Designing a nanobody against a Burkholderiales RNA-binding protein

The target is an RNA-binding protein from Burkholderiales, or possibly one domain of it. The site is a sheet of strands and its neighboring loops, where hydrophobic side chains lie among polar and charged ones. The structures and binding changes here all come from computation, and none is measured at the bench.

Target sequence: MAELLINHVQDSTSDEDVRGFLMKYGFPSYDRIQRIPGDGSRPAVLLTFDDLSVAALRKLVPRIHEMYWNNHTITALALNEPPRV

Starting nanobody: QVQLVESGGGLVQAGGSLRLSCAASGSISSINRMGWYRQAPGKQRELVAAILNNGSPNYADSVKGRFTISRDNAKNTVYLQMNSLKPGDTAVYYCNLTQILRRYYENYWGQGTQVTVSS

Each chain is numbered sequentially, without an antibody numbering scheme. Mutations are always in the binder, and each mutant is compared with the baseline, the best design so far.

Q: Binder Ile100 rests against target Ile36, and Tyr105 lies on target Leu77 and Leu79 while hydrogen-bonding to the Ala78 backbone. Ser56 grazes target Gln34, and Leu101 has no steady partner. Before you order S56G+I100Y+L101Y+Y105I, does it hurt binding?

A: Yes, predicted binding suffers badly, and no reliable pose emerges. Two hydrophobic contacts in CDR3, the third binding loop, change at once, which may unseat it.

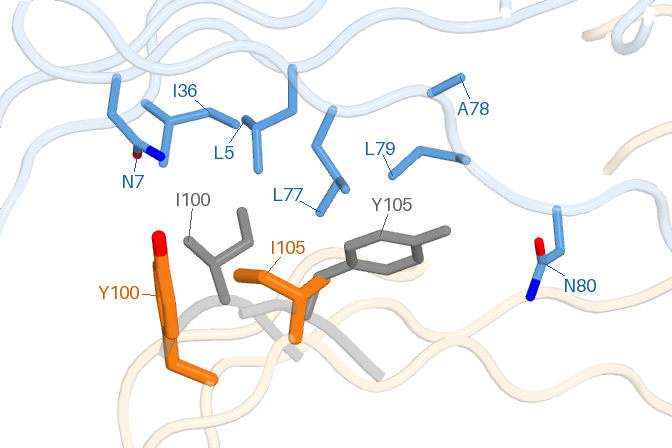
Y105I and I100Y are overlaid on the earlier pose near target Ile36, Leu77 and Leu79, with old side chains gray, new ones orange and target residues blue. Here and below, any dashes link polar atoms that lie close in one sampled model; the text counts only contacts that most of the models share.

Q: In CDR1, Ile31 touches target Gly38. In CDR3, Arg102 forms a salt bridge with target Asp39 and a backbone hydrogen bond to the like-charged Arg42. What does I31N+R102S do to the interaction?

A: It loosens the modelled interaction, leaving the pose uncertain. Both replacements are small and polar, and may cover this target loop less well.

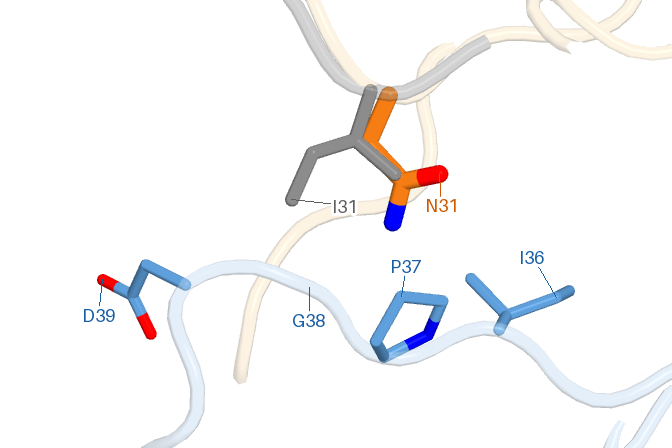
I31N is shown near target Gly38 and Asp39.

Q: Ile100 sits on target Ile36, while Asn107 only brushes target Leu79 and Asn80. Does I100Y+N107D make the association less stable?

A: Yes, much less stable in the prediction, with no dependable pose. Tyr100 has now appeared in two large losses, so its ring may be too bulky here.

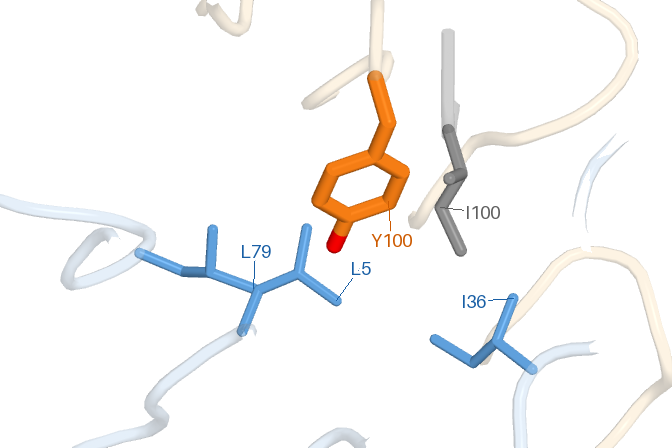
I100Y is shown with target Leu5, Ile36 and Leu79.

Q: Ile31 meets target Gly38, and Arg103 lies near target Arg42. In CDR2, Leu52 covers target Gln34 and Ile36, and Asn54 grazes target Pro37. Does I31F+L52Q+N54I+R103Y push affinity up or down?

A: Predicted affinity goes far down, and the binder finds no convincing placement. Polar glutamine may be a poor cover for target Ile36, though any of the four mutations could contribute.

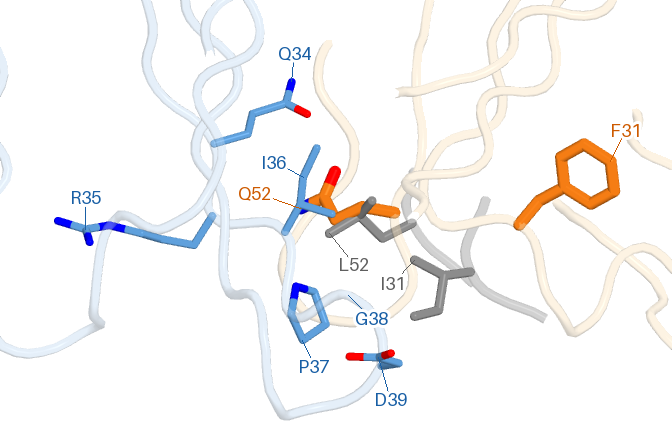
L52Q and I31F are shown along target Gln34 to Asp39.

Q: Arg33 in CDR1 pairs with target Glu3, hydrogen-bonds to Gln34 and leans on Leu46. Asn107 scarcely reaches target Leu79 and Asn80. Should you prioritize R33L+N107Y?

A: No, expected binding falls steeply and the pose is unresolved. Leucine keeps some of arginine's greasy stem but has no polar tip, a plausible cost alongside the added bulk at 107.

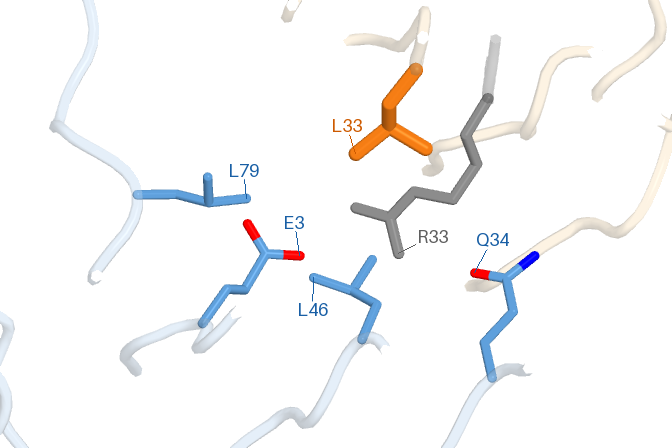
R33L is shown with target Glu3, Gln34 and Leu46.

Q: Leu52 lies against target Gln34 and Ile36, and Arg103 faces the positive charge of target Arg42. Does L52W+R103Y improve binding, or is it a liability?

A: It is a predicted liability, with no trustworthy pose. Removing a repulsion sounds helpful, but tryptophan may overfill the space at 52, or tyrosine may not suit 103.

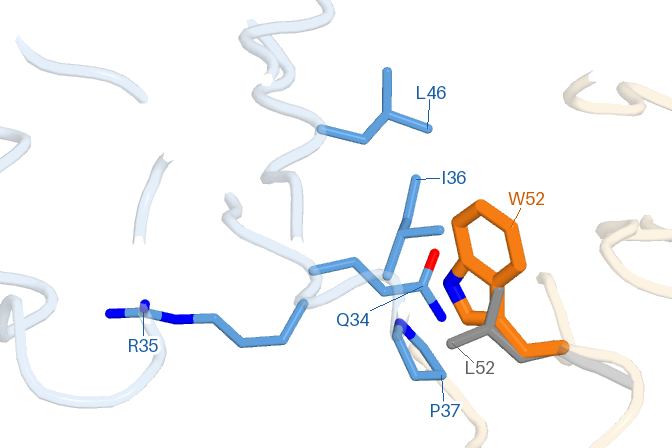
L52W is overlaid on the earlier pose near target Gln34 and Ile36.

Q: Ile31 contacts target Gly38, and Arg103 neighbors target Arg42. Before I31H+R103D goes on the order sheet, does it hurt binding?

A: Yes, computed binding suffers and the placement is unclear. Aspartate ought to suit a nearby arginine, so suspicion leans toward His31, without proof.

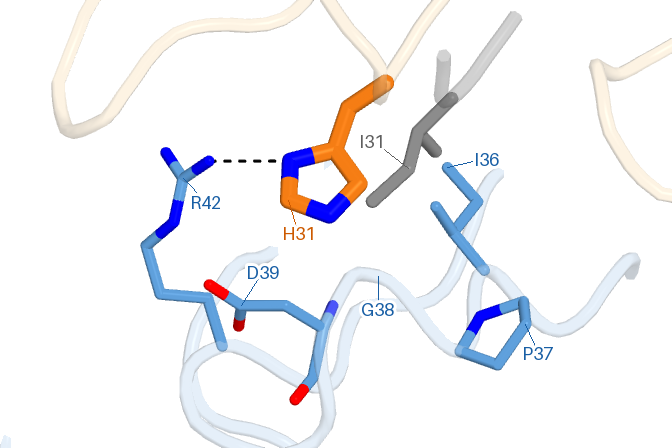
I31H is shown near target Gly38, Asp39 and Arg42.

Q: Ser56 in CDR2 just reaches target Gln34, while Arg102 engages target Asp39 and Arg42. What does S56N+R102T do to the interaction?

A: It loosens the predicted interaction, and no pose is settled. A short side chain at 102 again accompanies a loss, though Asn56 could share the blame.

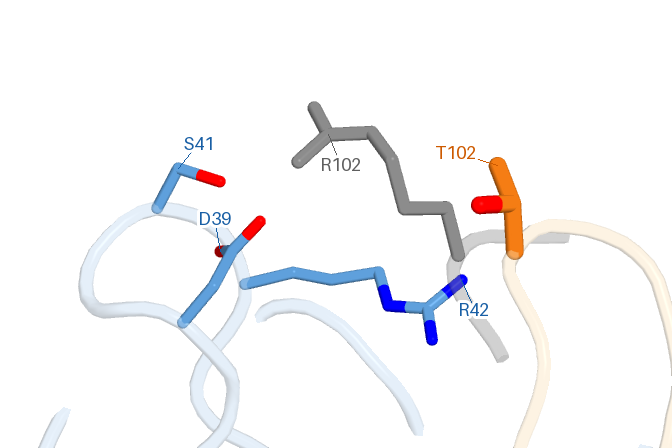
R102T is shown with target Asp39, Ser41 and Arg42.

Q: Arg33 holds target Glu3, Gln34 and Leu46. Arg102 pairs with target Asp39, and both it and Arg103 lie near target Arg42. Tyr105 meets target Leu77, Ala78 and Leu79. Does R33K+R102Y+R103D+Y105V make the association less stable?

A: No, predicted stability is about the same, and the starting design remains the baseline. Lys33 keeps the target Glu3 salt bridge and Leu46 contact. Tyr102 lies against target Arg42, with backbone hydrogen bonds to it and Asn7. Asp103 makes only glancing contacts, and Val105 rests on target Leu79. The Asp39 salt bridge thus seems dispensable, perhaps because new contacts and less repulsion compensate.

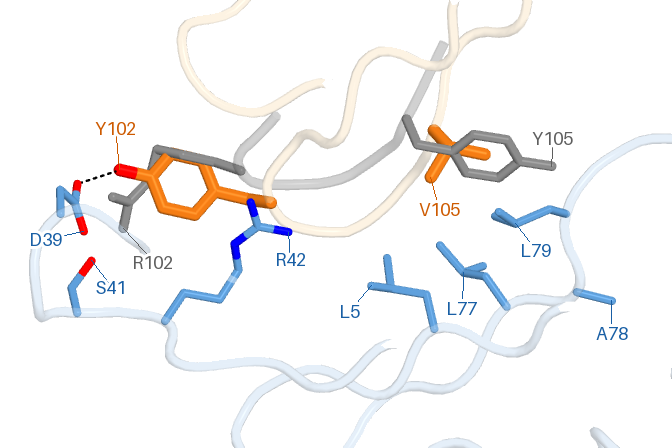
Y105V and R102Y are shown with target Asp39, Arg42, Leu77 and Leu79.

Q: Ile100 touches target Ile36, and Tyr105 spans target Leu77 to Leu79. Does I100Y+Y105T push affinity up or down?

A: Down, by prediction, without a credible pose. The previous mutant tolerates losing the ring at 105, so Tyr100, present in three losses, is the likelier cause.

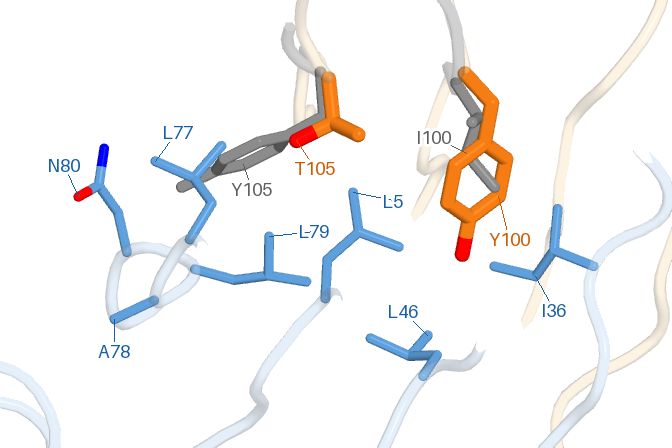
Y105T and I100Y are overlaid on the earlier pose near target Ile36, Leu77 and Leu79.

Q: In CDR3, Thr98 has no steady partner, Arg102 engages target Asp39 and Arg42, Tyr105 covers target Leu77 and Leu79, and Asn107 brushes target Leu79 and Asn80. Should you prioritize T98I+R102E+Y105V+N107D?

A: Yes, predicted binding rises greatly, and this mutant becomes the baseline. The pose shifts. Ile98 settles on target Leu5 and Leu46, and Val105 on Leu5, Asn7 and Leu77. Glu102 lies against target Arg42 and makes a backbone hydrogen bond to His8. Asp107 nestles against target Leu79 and hydrogen-bonds to both the side chain and backbone of Asn80.

Elsewhere, binder Ile31 leaves target Gly38, and Arg33 gives up its Glu3 salt bridge while gaining target Ile36. Better coverage of the exposed leucines, a polar anchor and less repulsion could all contribute. Asp107 also appears in an earlier loss, so context matters.

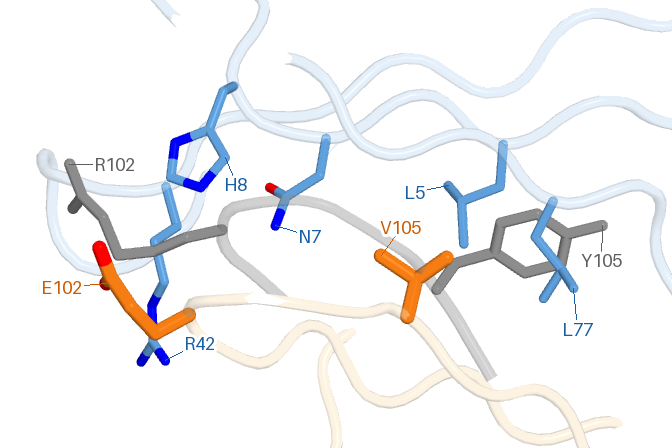
Y105V and R102E are shown near target Leu5, His8, Arg42 and Leu77, with the old binder laid onto the new pose.

Q: Leu52 now covers target Ile36 and Pro37, and Asn54 grazes that proline. Leu101 makes a backbone hydrogen bond to target Asn7, and Asp107 grips target Asn80. Does L52D+N54L+L101Y+D107W improve binding, or is it a liability?

A: It is a major liability in the model, and the pose moves. Asp52 pairs with target Arg32, Leu54 meets Gln34, and Tyr101 loses the Asn7 bond. Trp107 touches target Asn80 and Glu81 without hydrogen bonds. One new salt bridge apparently cannot repay the lost packing and bonds.

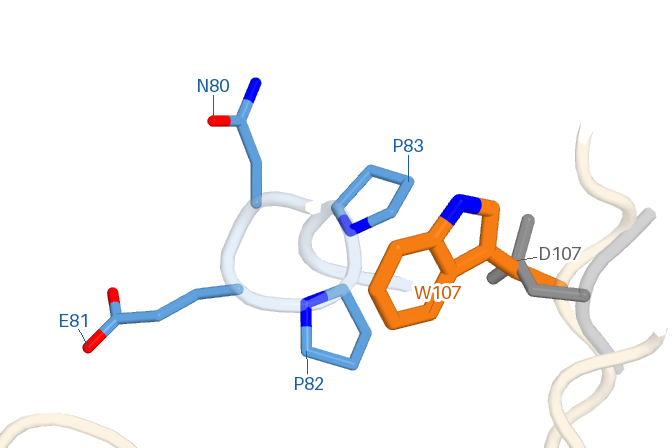
D107W is shown near target Asn80 and Glu81, with the old binder laid onto the new pose.

Q: Leu52 rests on target Ile36 and Pro37, and Ile98 on target Leu5 and Leu46. Leu101 bonds to target Asn7, which Tyr104 skims along with Thr75. Before you order L52D+I98P+L101R+Y104F, does it hurt binding?

A: Yes, expected binding suffers severely, with no firm pose. Aspartate puts charge where hydrophobic packing was, and proline may distort the base of CDR3.

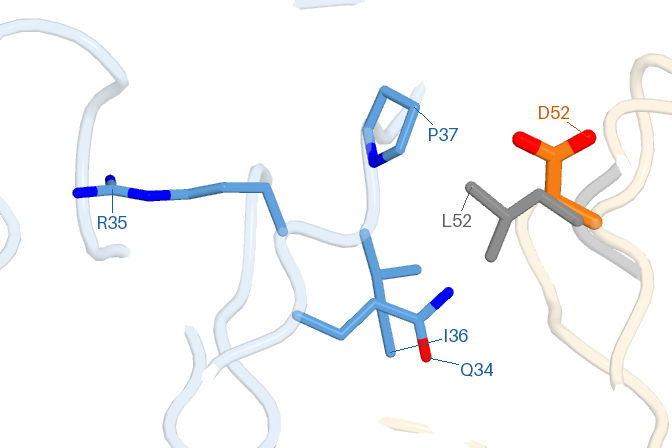
L52D is overlaid on the earlier pose near target Ile36 and Pro37.

Q: Asn96 grazes target Leu79, Ile100 fits against target Asn7, Ile36 and Ala44, Val105 covers target Leu5, Asn7 and Leu77, and Asp107 bonds to target Asn80. What does N96V+I100K+V105I+D107L do to the interaction?

A: It greatly loosens the computed interaction, and no pose can be trusted. Lysine brings charge to a largely hydrophobic spot, and leucine cannot make aspartate's side-chain hydrogen bonds, so either may be responsible.

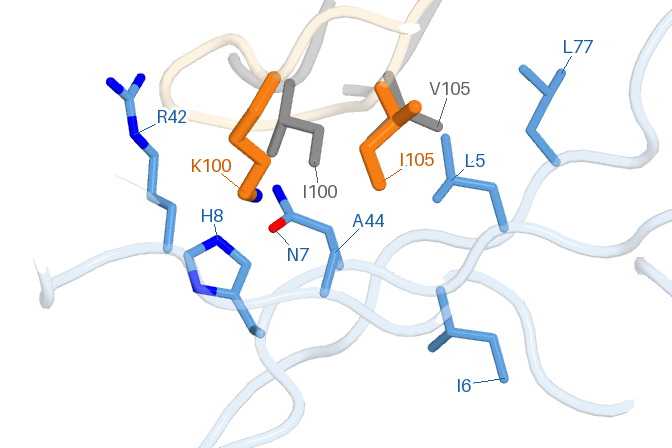
I100K and V105I are overlaid on the earlier pose near target Leu5, Asn7, Ala44 and Leu77.

Q: Ile98 presses on target Leu5 and Leu46, while Arg103 barely meets target Thr75. Does I98T+R103D make the association less stable?

A: Yes, the predicted association is far less stable, and the pose shifts. Thr98 leaves both leucines and merely brushes target Asn80, while Asp103 grazes target Arg42 and Leu77. Binder Arg33 regains target Glu3 but loses Gln34 and Ile36. Asp103 is tolerated in an earlier mutant, which suggests, without isolating it, that Ile98 supports the baseline pose.

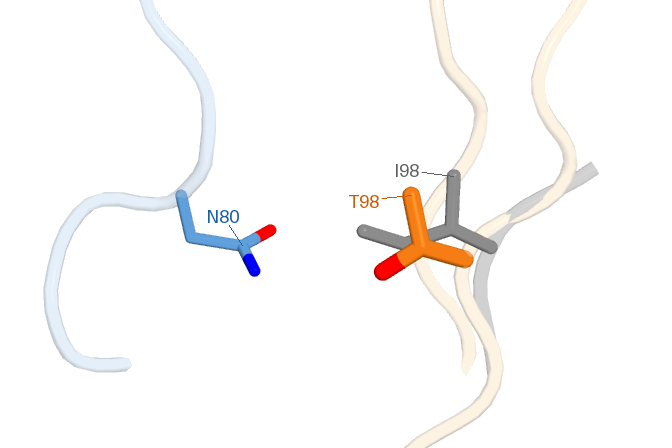
I98T is shown near target Asn80, with the old binder laid onto the new pose.

Q: Asn53 in CDR2 skims target Pro37, and Val105 sits on target Leu5, Asn7 and Leu77. Does N53S+V105S push affinity up or down?

A: Predicted affinity goes up, and both mutations are kept. Ser53 has no steady partner, and Ser105 only brushes its target neighbors. Binder Ile100 takes over target Leu5 from Ile98. A smaller residue at 105 may let the loop settle, but the contacts do not clearly explain the gain.

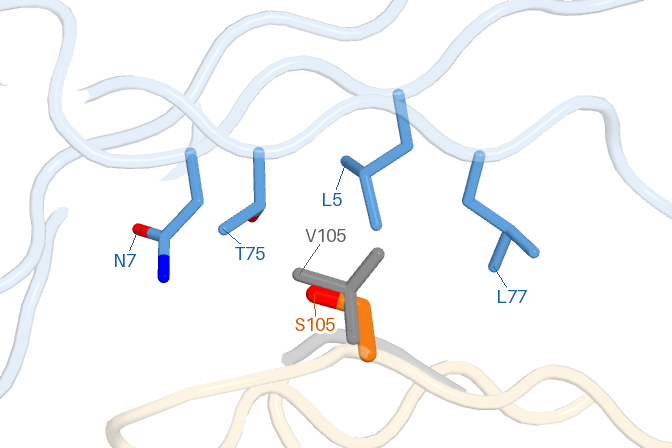
V105S is shown with target Leu5, Asn7, Thr75 and Leu77.

This last mutant is the best design overall. It carries N53S+T98I+R102E+V105S+N107D, with position 105 having begun as tyrosine, and has a confidently modelled interface and far better predicted binding than the start.

Final nanobody: QVQLVESGGGLVQAGGSLRLSCAASGSISSINRMGWYRQAPGKQRELVAAILSNGSPNYADSVKGRFTISRDNAKNTVYLQMNSLKPGDTAVYYCNLIQILERYSEDYWGQGTQVTVSS

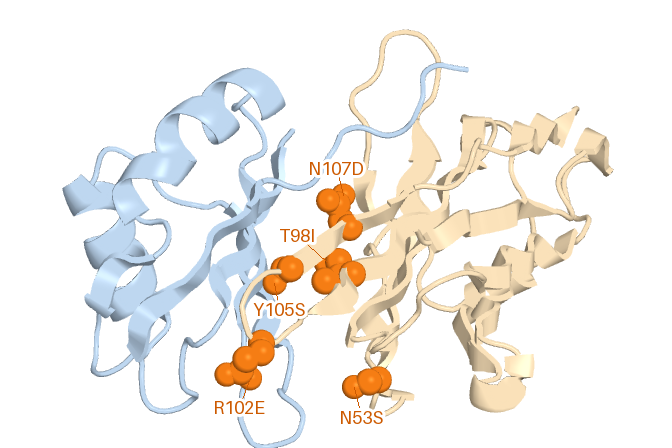
The final complex shows the target in pale blue and the binder in pale orange, with side chains that differ from the start as orange spheres.

For this target, the predictions favor medium-sized aliphatic side chains on the sheet: binder Ile98 on target Leu46, Ile100 on Leu5 and Ile36, and Leu52 on Ile36 and Pro37. Around these they favor polar anchors, with binder Arg33 and Asn58 bonding to target Gln34, the Leu101 backbone to Asn7, and Asp107 to Asn80. Serine suffices at 105, and glutamate is accepted at 102. The unmutated framework also contributes, with Tyr37 on target Met1 and Glu3, and Arg45, Tyr94 and Trp109 around target Pro82.

The predictions disfavor mutants with aromatic or charged residues at 52 or 100, leucine at 33, bulky hydrophobic residues at 107, or proline or threonine in place of Ile98. Because every mutant combines mutations, these remain inferences about individual positions.